Interviewer: The target is an acyl-CoA thioester hydrolase from the Terrabacteria group. The site is a set of strands and neighbouring loops, faced by two helices of an 88-residue minibinder.

Target: MFETIIHPRVSETDAVGHINNTVVPVWFEAGRRDFFAIFGPPEDFSQWRMIVAGFTVNFEHELTYPAPVTVRTWVERVGNSSLTLHEELHQHGTRCATGRTTYVNVNPATKRSEPLSDAVRLELARHQFDGDHAQHESTAHP

Starting binder: GVILYNVGLEDELFDLLSIFAEVFAQVDPFDEEPNSKFEIQLQALDNDLKEFGYSLEVERRRDENGRPEVRIYVVRDGERYLVMTLSP

Predicted starting complex, target first:
Amino acid sequence: MFETIIHPRVSETDAVGHINNTVVPVWFEAGRRDFFAIFGPPEDFSQWRMIVAGFTVNFEHELTYPAPVTVRTWVERVGNSSLTLHEELHQHGTRCATGRTTYVNVNPATKRSEPLSDAVRLELARHQFDGDHAQHESTAHP
Amino acid sequence: GVILYNVGLEDELFDLLSIFAEVFAQVDPFDEEPNSKFEIQLQALDNDLKEFGYSLEVERRRDENGRPEVRIYVVRDGERYLVMTLSP
Repeated sequence: MFETIIHPRVSETDAVGHINNTVVPVWFEAGRRDFFAIFGPPEDFSQWRMIVAGFTVNFEHELTYPAPVTVRTWVERVGNSSLTLHEELHQHGTRCATGRTTYVNVNPATKRSEPLSDAVRLELARHQFDGDHAQHESTAHP
Repeated sequence: GVILYNVGLEDELFDLLSIFAEVFAQVDPFDEEPNSKFEIQLQALDNDLKEFGYSLEVERRRDENGRPEVRIYVVRDGERYLVMTLSP
């Protein structure tokens, strides 16, 4: 799981003091920073492979200024040439939004989709959503 | 719109198809340019289907009112299953 803390800006509020819904996809993208780093140096766009195929967002509770927002990102599914992220926004201990984003691995030179490498697949597996994420137990530390 | 059919295939295959139904709902499925978003997404679905032993088949047609329609099939061992219909 990847985790990022966002500090809302007053410019991100609407006329009634809630966070504008159009900000939510931007905050989900901010939570993908360490996920993007799996595919190479983040500043080298000439080798960028992860192309957004589509996403959905569900708004469950209002987000507000100024309390911090926690973005949580899991790998939901790894296909041959595609992958899907499960994404959540939390504020005040409440899940306020959920997202689902699908990426396609595209070769930047050929513009065609390609299989994910074995190295990438191994790293993605460390962040997979297993459906029982409330359970955390370490048997290595009695 | 996108219509996804549950044709009784493996649960993981249906989950894959559900993801691509969401994806296809967000693009123009009638854009046939080789580098269009839809064509790239079709390539990705075809590659992902290989993990289940299926290949992709796409039929472009017009309905009785002349409206365009895309039918998406998955094919294994000569058996063809209609899994999606894409329409304006």

Designer: Every structure and binding outcome here is predicted rather than measured. Each round alters the template, meaning the best design so far.

Interviewer: How does E to K at binder position 22 fare against the starting template?

Designer: It is predicted to fare worse. E22, in helix 1, forms a salt bridge with target R100. Lysine puts like charges together, which may explain why the variant has no reliable placement.

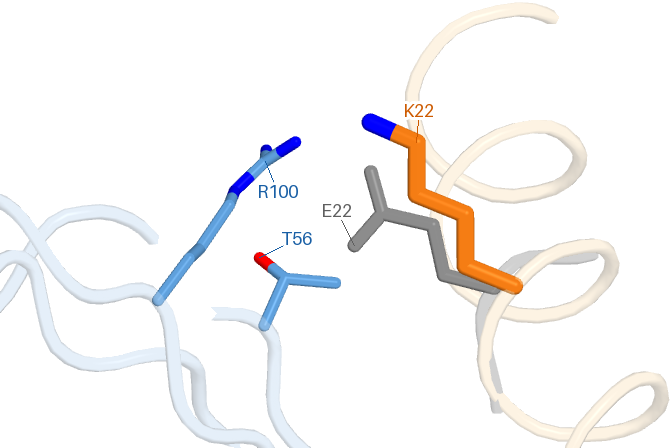
E to K at 22 beside target T56 and R100, with the old side chain gray, the new orange and target residues blue. Dashes in these pictures mark polar contacts in a single prediction; the text counts only contacts that most of the models share.

Interviewer: Do I to F at 19 and E to T at 51 reduce affinity?

Designer: Yes, predicted affinity falls sharply. I19 rests against target R77 and T102, while E51, in helix 2, bonds to the target's N80 backbone and pairs with its R121. The new pose is uncertain; ring bulk or threonine's short reach could be responsible.

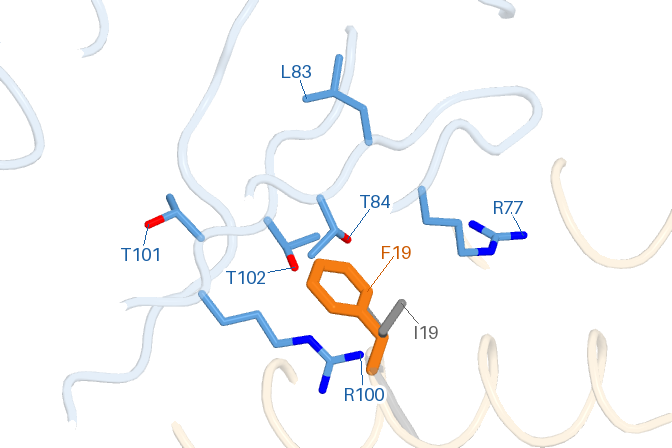
I to F at 19, overlaid on the earlier pose, near target R77, T84 and T102.

Interviewer: Are F to I at 20 and Q to M at 43 beneficial?

Designer: No, they are computed to be very detrimental, leaving no dependable pose. The pair removes a ring lying against target S82 and an amide bonding to the backbone of target S113. Either loss could matter.

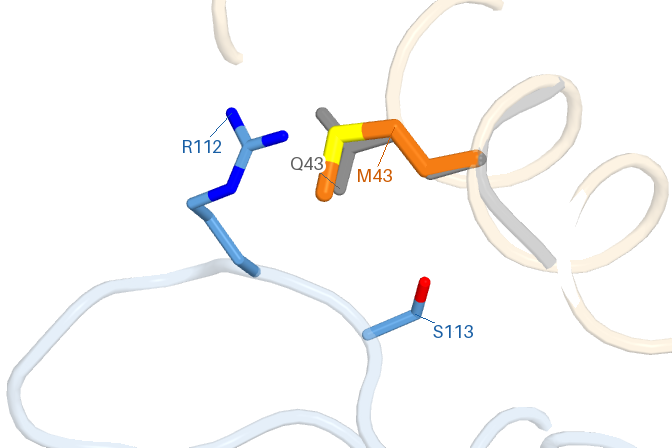
Q to M at 43, overlaid on the earlier pose, beside target R112 and S113.

Interviewer: What affinity change is expected from E to Q at 22 with V to L at 23?

Designer: A large predicted decrease, with the docking unresolved. Glutamine cannot keep the salt bridge to target R100, and leucine may crowd the spot where V23 meets target A53 and T102.

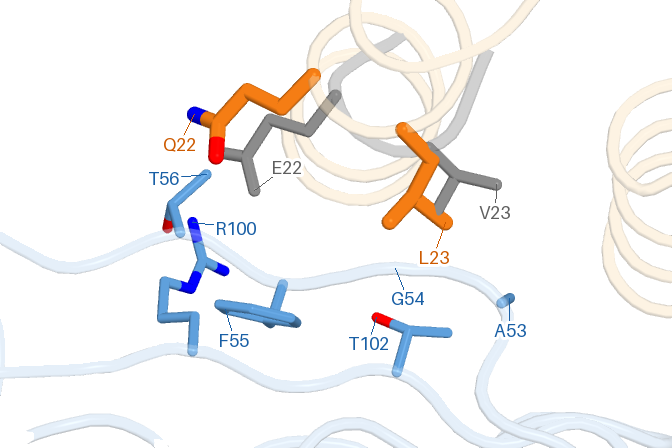
E to Q at 22 and V to L at 23, facing target A53, R100 and T102.

Interviewer: Judge Q to L at 26: does binding drop?

Designer: Yes, modelled binding drops steeply, and no clear pose emerges. Q26, in helix 1, touches target G54 and hydrogen-bonds to the backbone of target F55. Leucine cannot supply that bond, a likely cause.

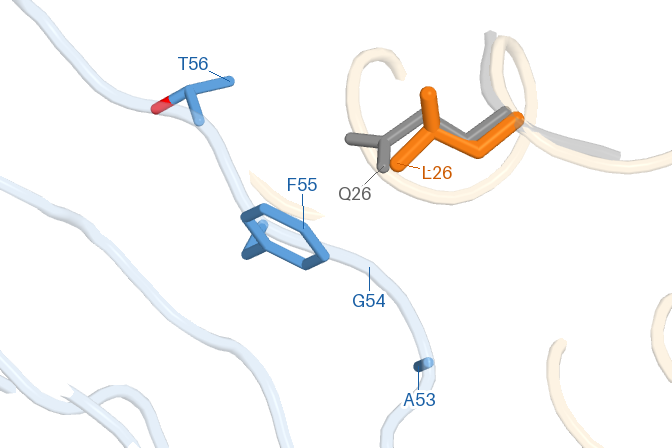
Q to L at 26 beside target G54 and F55.

Interviewer: How does D to L at 48 with E to F at 51 compare with the template?

Designer: Far worse in the prediction, with no trustworthy placement. D48, in helix 2, pairs with target R77 and hydrogen-bonds to the target's S82 and its N80 and S81 backbone. Two hydrophobic replacements presumably forfeit that network and E51's polar links.

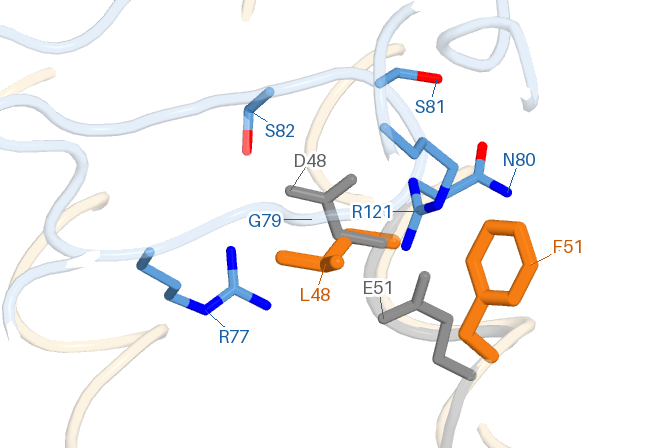
D to L at 48 and E to F at 51, overlaid on the earlier pose, near target R77, N80 and R121.

Interviewer: Do Q to F at 41 and N to D at 47 weaken binding?

Designer: No, predicted affinity seems steady, and the template stays. In helix 2, position 41 trades a hydrogen bond to the target's A53 backbone for wider packing against target I51, A53 and V104. Position 47 keeps its bond to target S113 but loses target N80 and S81. Gains and losses may cancel.

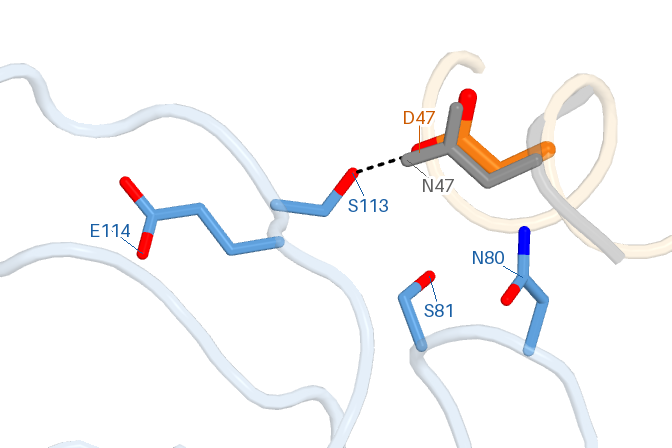
N to D at 47 near target N80, S81 and S113.

Interviewer: Do I to L at 19 and N to L at 47 help engagement?

Designer: No, they are predicted to hurt greatly, and the pose becomes doubtful. Leucine cannot reproduce N47's hydrogen bonds to target S81 and S113, and altered branching at 19 may fit target R77 and T102 poorly.

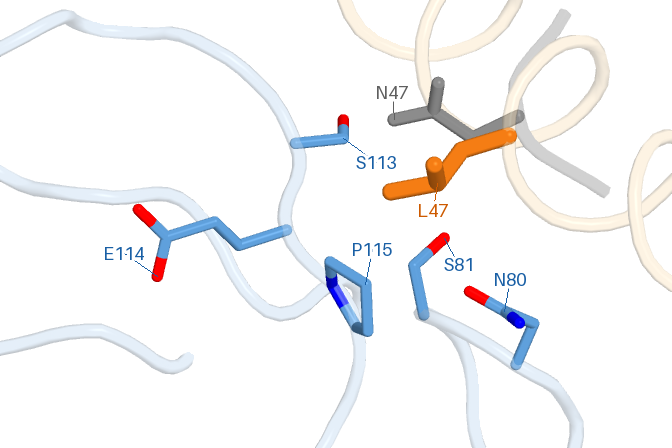
N to L at 47 near target N80, S81 and S113.

Interviewer: What is expected from Q to D at 43 with D to N at 48?

Designer: A decrease in computed affinity, without a settled pose. Aspartate may be too short to reach the target's S113 backbone, while asparagine keeps D48's shape but lacks the charge that complements target R77.

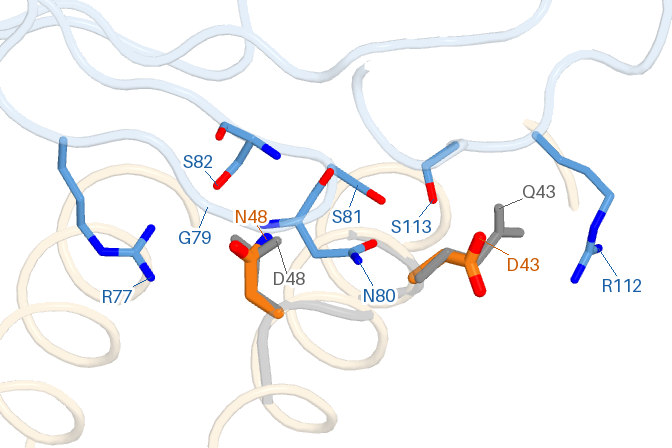
Q to D at 43 and D to N at 48, overlaid on the earlier pose, with target R77, S82 and S113.

Interviewer: Does binding drop with V to A at 23 and Q to R at 26?

Designer: Yes, predicted binding plunges, and the placement is unclear. Alanine offers less surface to target A53 and T102, and the longer arginine may not reproduce Q26's bond to the target's F55 backbone.

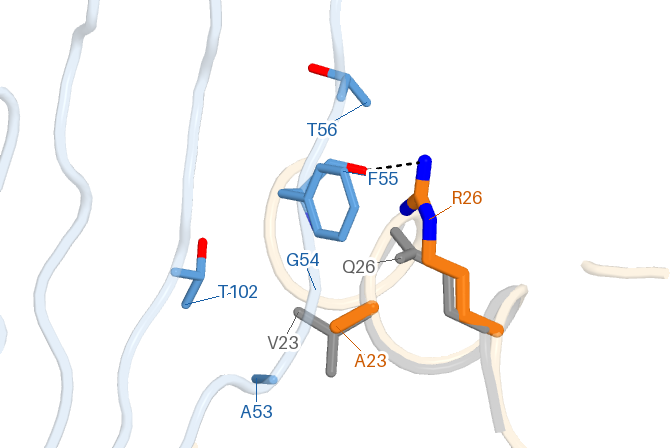
V to A at 23 and Q to R at 26, facing target A53, F55 and T102.

Interviewer: How do E to S at 10 and K to A at 50 fare?

Designer: They are predicted to fare better, and both enter the template. Neither position 10, in a loop, nor 50, in helix 2, touches the target consistently before or after, so contacts don't explain the gain.

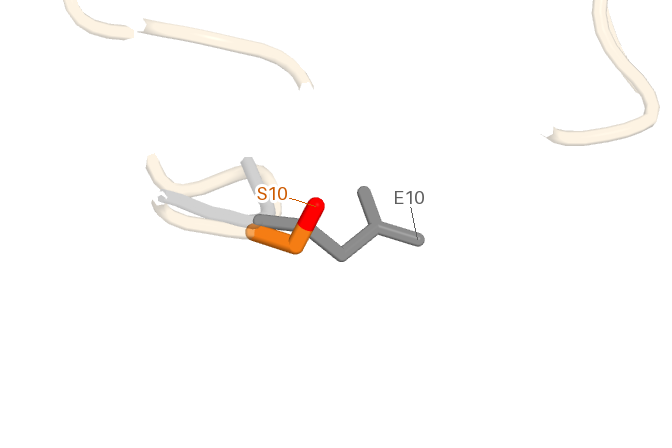
E to S at 10, with no target residue close enough to draw.

Interviewer: Do A to S at 44 and N to S at 47 lower affinity?

Designer: Yes, modelled affinity falls greatly, with no convincing pose. A44 sits against target V104, a hydrophobic contact that a hydroxyl may disturb. Serine at 47 may fall short of target N80 and S81.

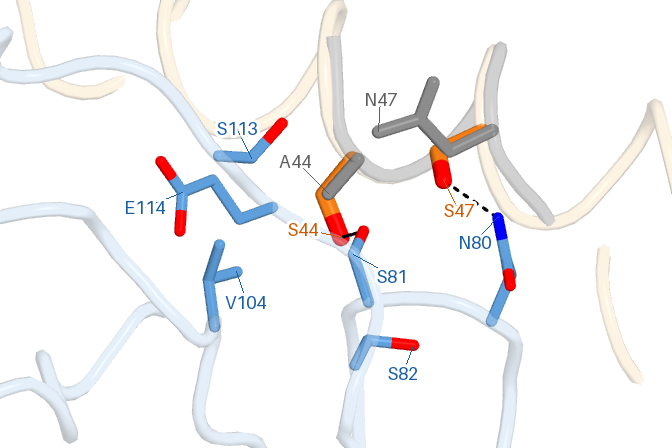
A to S at 44 and N to S at 47 near target N80, S81 and V104.

Interviewer: Can D to P at 15 with D to E at 48 be considered beneficial?

Designer: No, the pair is predicted to be highly detrimental, leaving the docking uncertain. D15 has no stable target contact, but proline could distort helix 1. Glutamate's extra carbon could misalign the bonds D48 makes to target N80, S81 and S82.

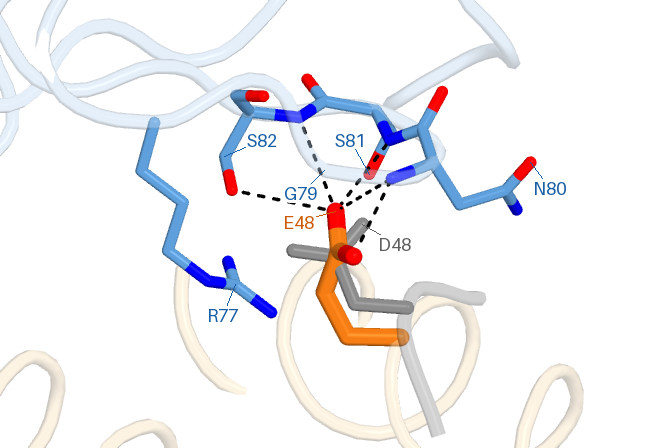
D to E at 48 beside target N80, S81 and S82.

Interviewer: What affinity change is expected for Q to I at 41?

Designer: A large predicted increase, so it joins the template. Isoleucine gives up the backbone bond to target A53 but still rests against that residue. Binder K37 gains a bond to the target's V52 backbone, and a bond to target S113 shifts from binder A44's backbone to I40's. A compact hydrophobic group may seat helix 2 better.

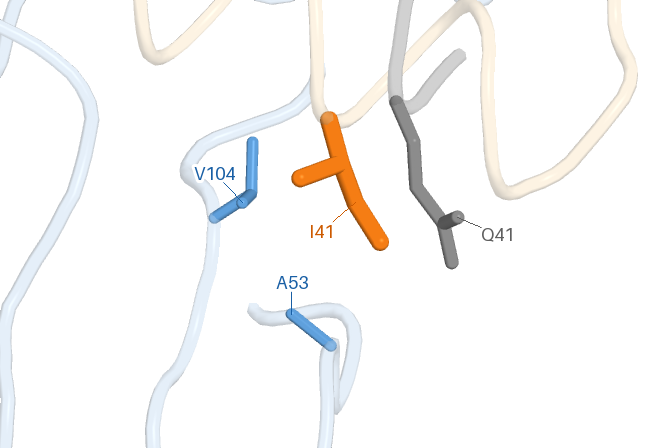
Q to I at 41 beside target A53 and V104.

Interviewer: Judge N to I at 6 with Q to L at 26: does binding fall?

Designer: Yes, computed binding falls a long way. Loop position 6 has no lasting target contact either way. L26 still touches target G54 but loses the packing and backbone bond with target F55. Since this substitution also hurts alone, it is the likelier cause.

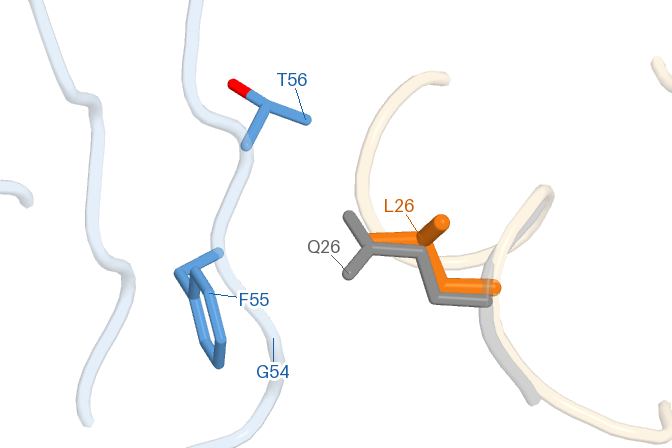
Q to L at 26 with target G54, F55 and T56.

Interviewer: How does E to K at binder position 79 fare?

Designer: About equally in the prediction, so it isn't kept. This strand position makes no regular target contact with either charge.

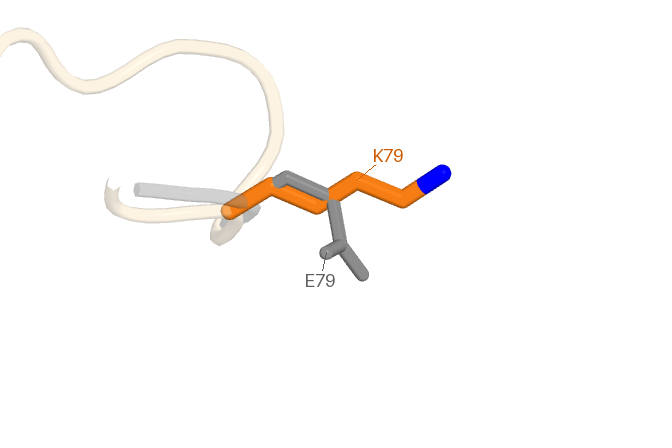
E to K at 79, with no target residue within drawing range.

Interviewer: Do D to R at 15 and I to Q at 40 reduce affinity?

Designer: No, predicted affinity rises, and both are kept. Unlike the aspartate, R15 hydrogen-bonds to the target's E76 backbone. Q40, in helix 2, retains its backbone bond to target S113, and adds contact with target V106 and a bond to the target's K111 backbone. Binder E12 also gains a salt bridge with target R77. Either substitution could be responsible.

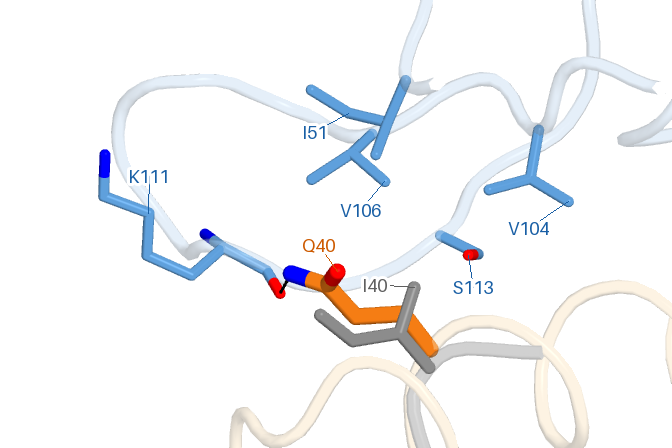
I to Q at 40 near target V106, K111 and S113.

Interviewer: Which design is best overall?

Designer: That one, predicted to bind far better than the start. It carries E to S at 10, D to R at 15, I to Q at 40, Q to I at 41 and K to A at 50.

Final binder: GVILYNVGLSDELFRLLSIFAEVFAQVDPFDEEPNSKFEQILQALDNDLAEFGYSLEVERRRDENGRPEVRIYVVRDGERYLVMTLSP

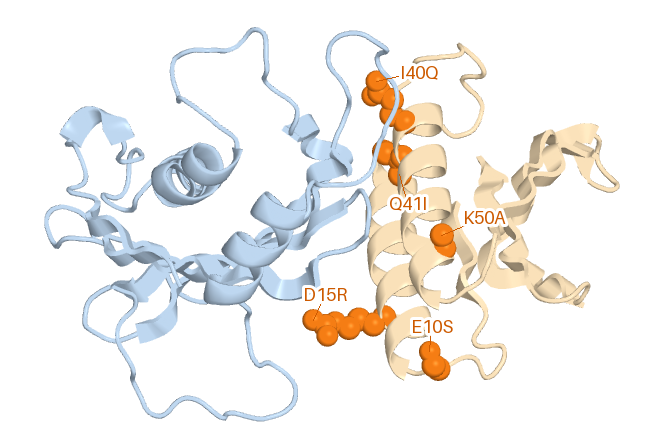
The final complex, target pale blue and binder pale orange, with side chains that differ from the start as orange spheres.

Interviewer: What does this target want from a binder?

Designer: The predictions favor compact hydrophobic packing surrounded by polar groups, many bonding to the target's backbone. Single substitutions support glutamate at 22 opposite target R100, glutamine at 26 for target F55, and isoleucine at 41 against target A53.

Paired substitutions, less conclusively, favor keeping binder I19, F20, V23 and A44 for packing, Q43 for target S113, and N47 and D48 for the target's N80 loop. They also favor long polar side chains at 15 and 40. The predictions argue against a positive charge at 22 or leucine at 26 and, more tentatively, against replacing D48, reshaping those packing residues or putting proline in helix 1.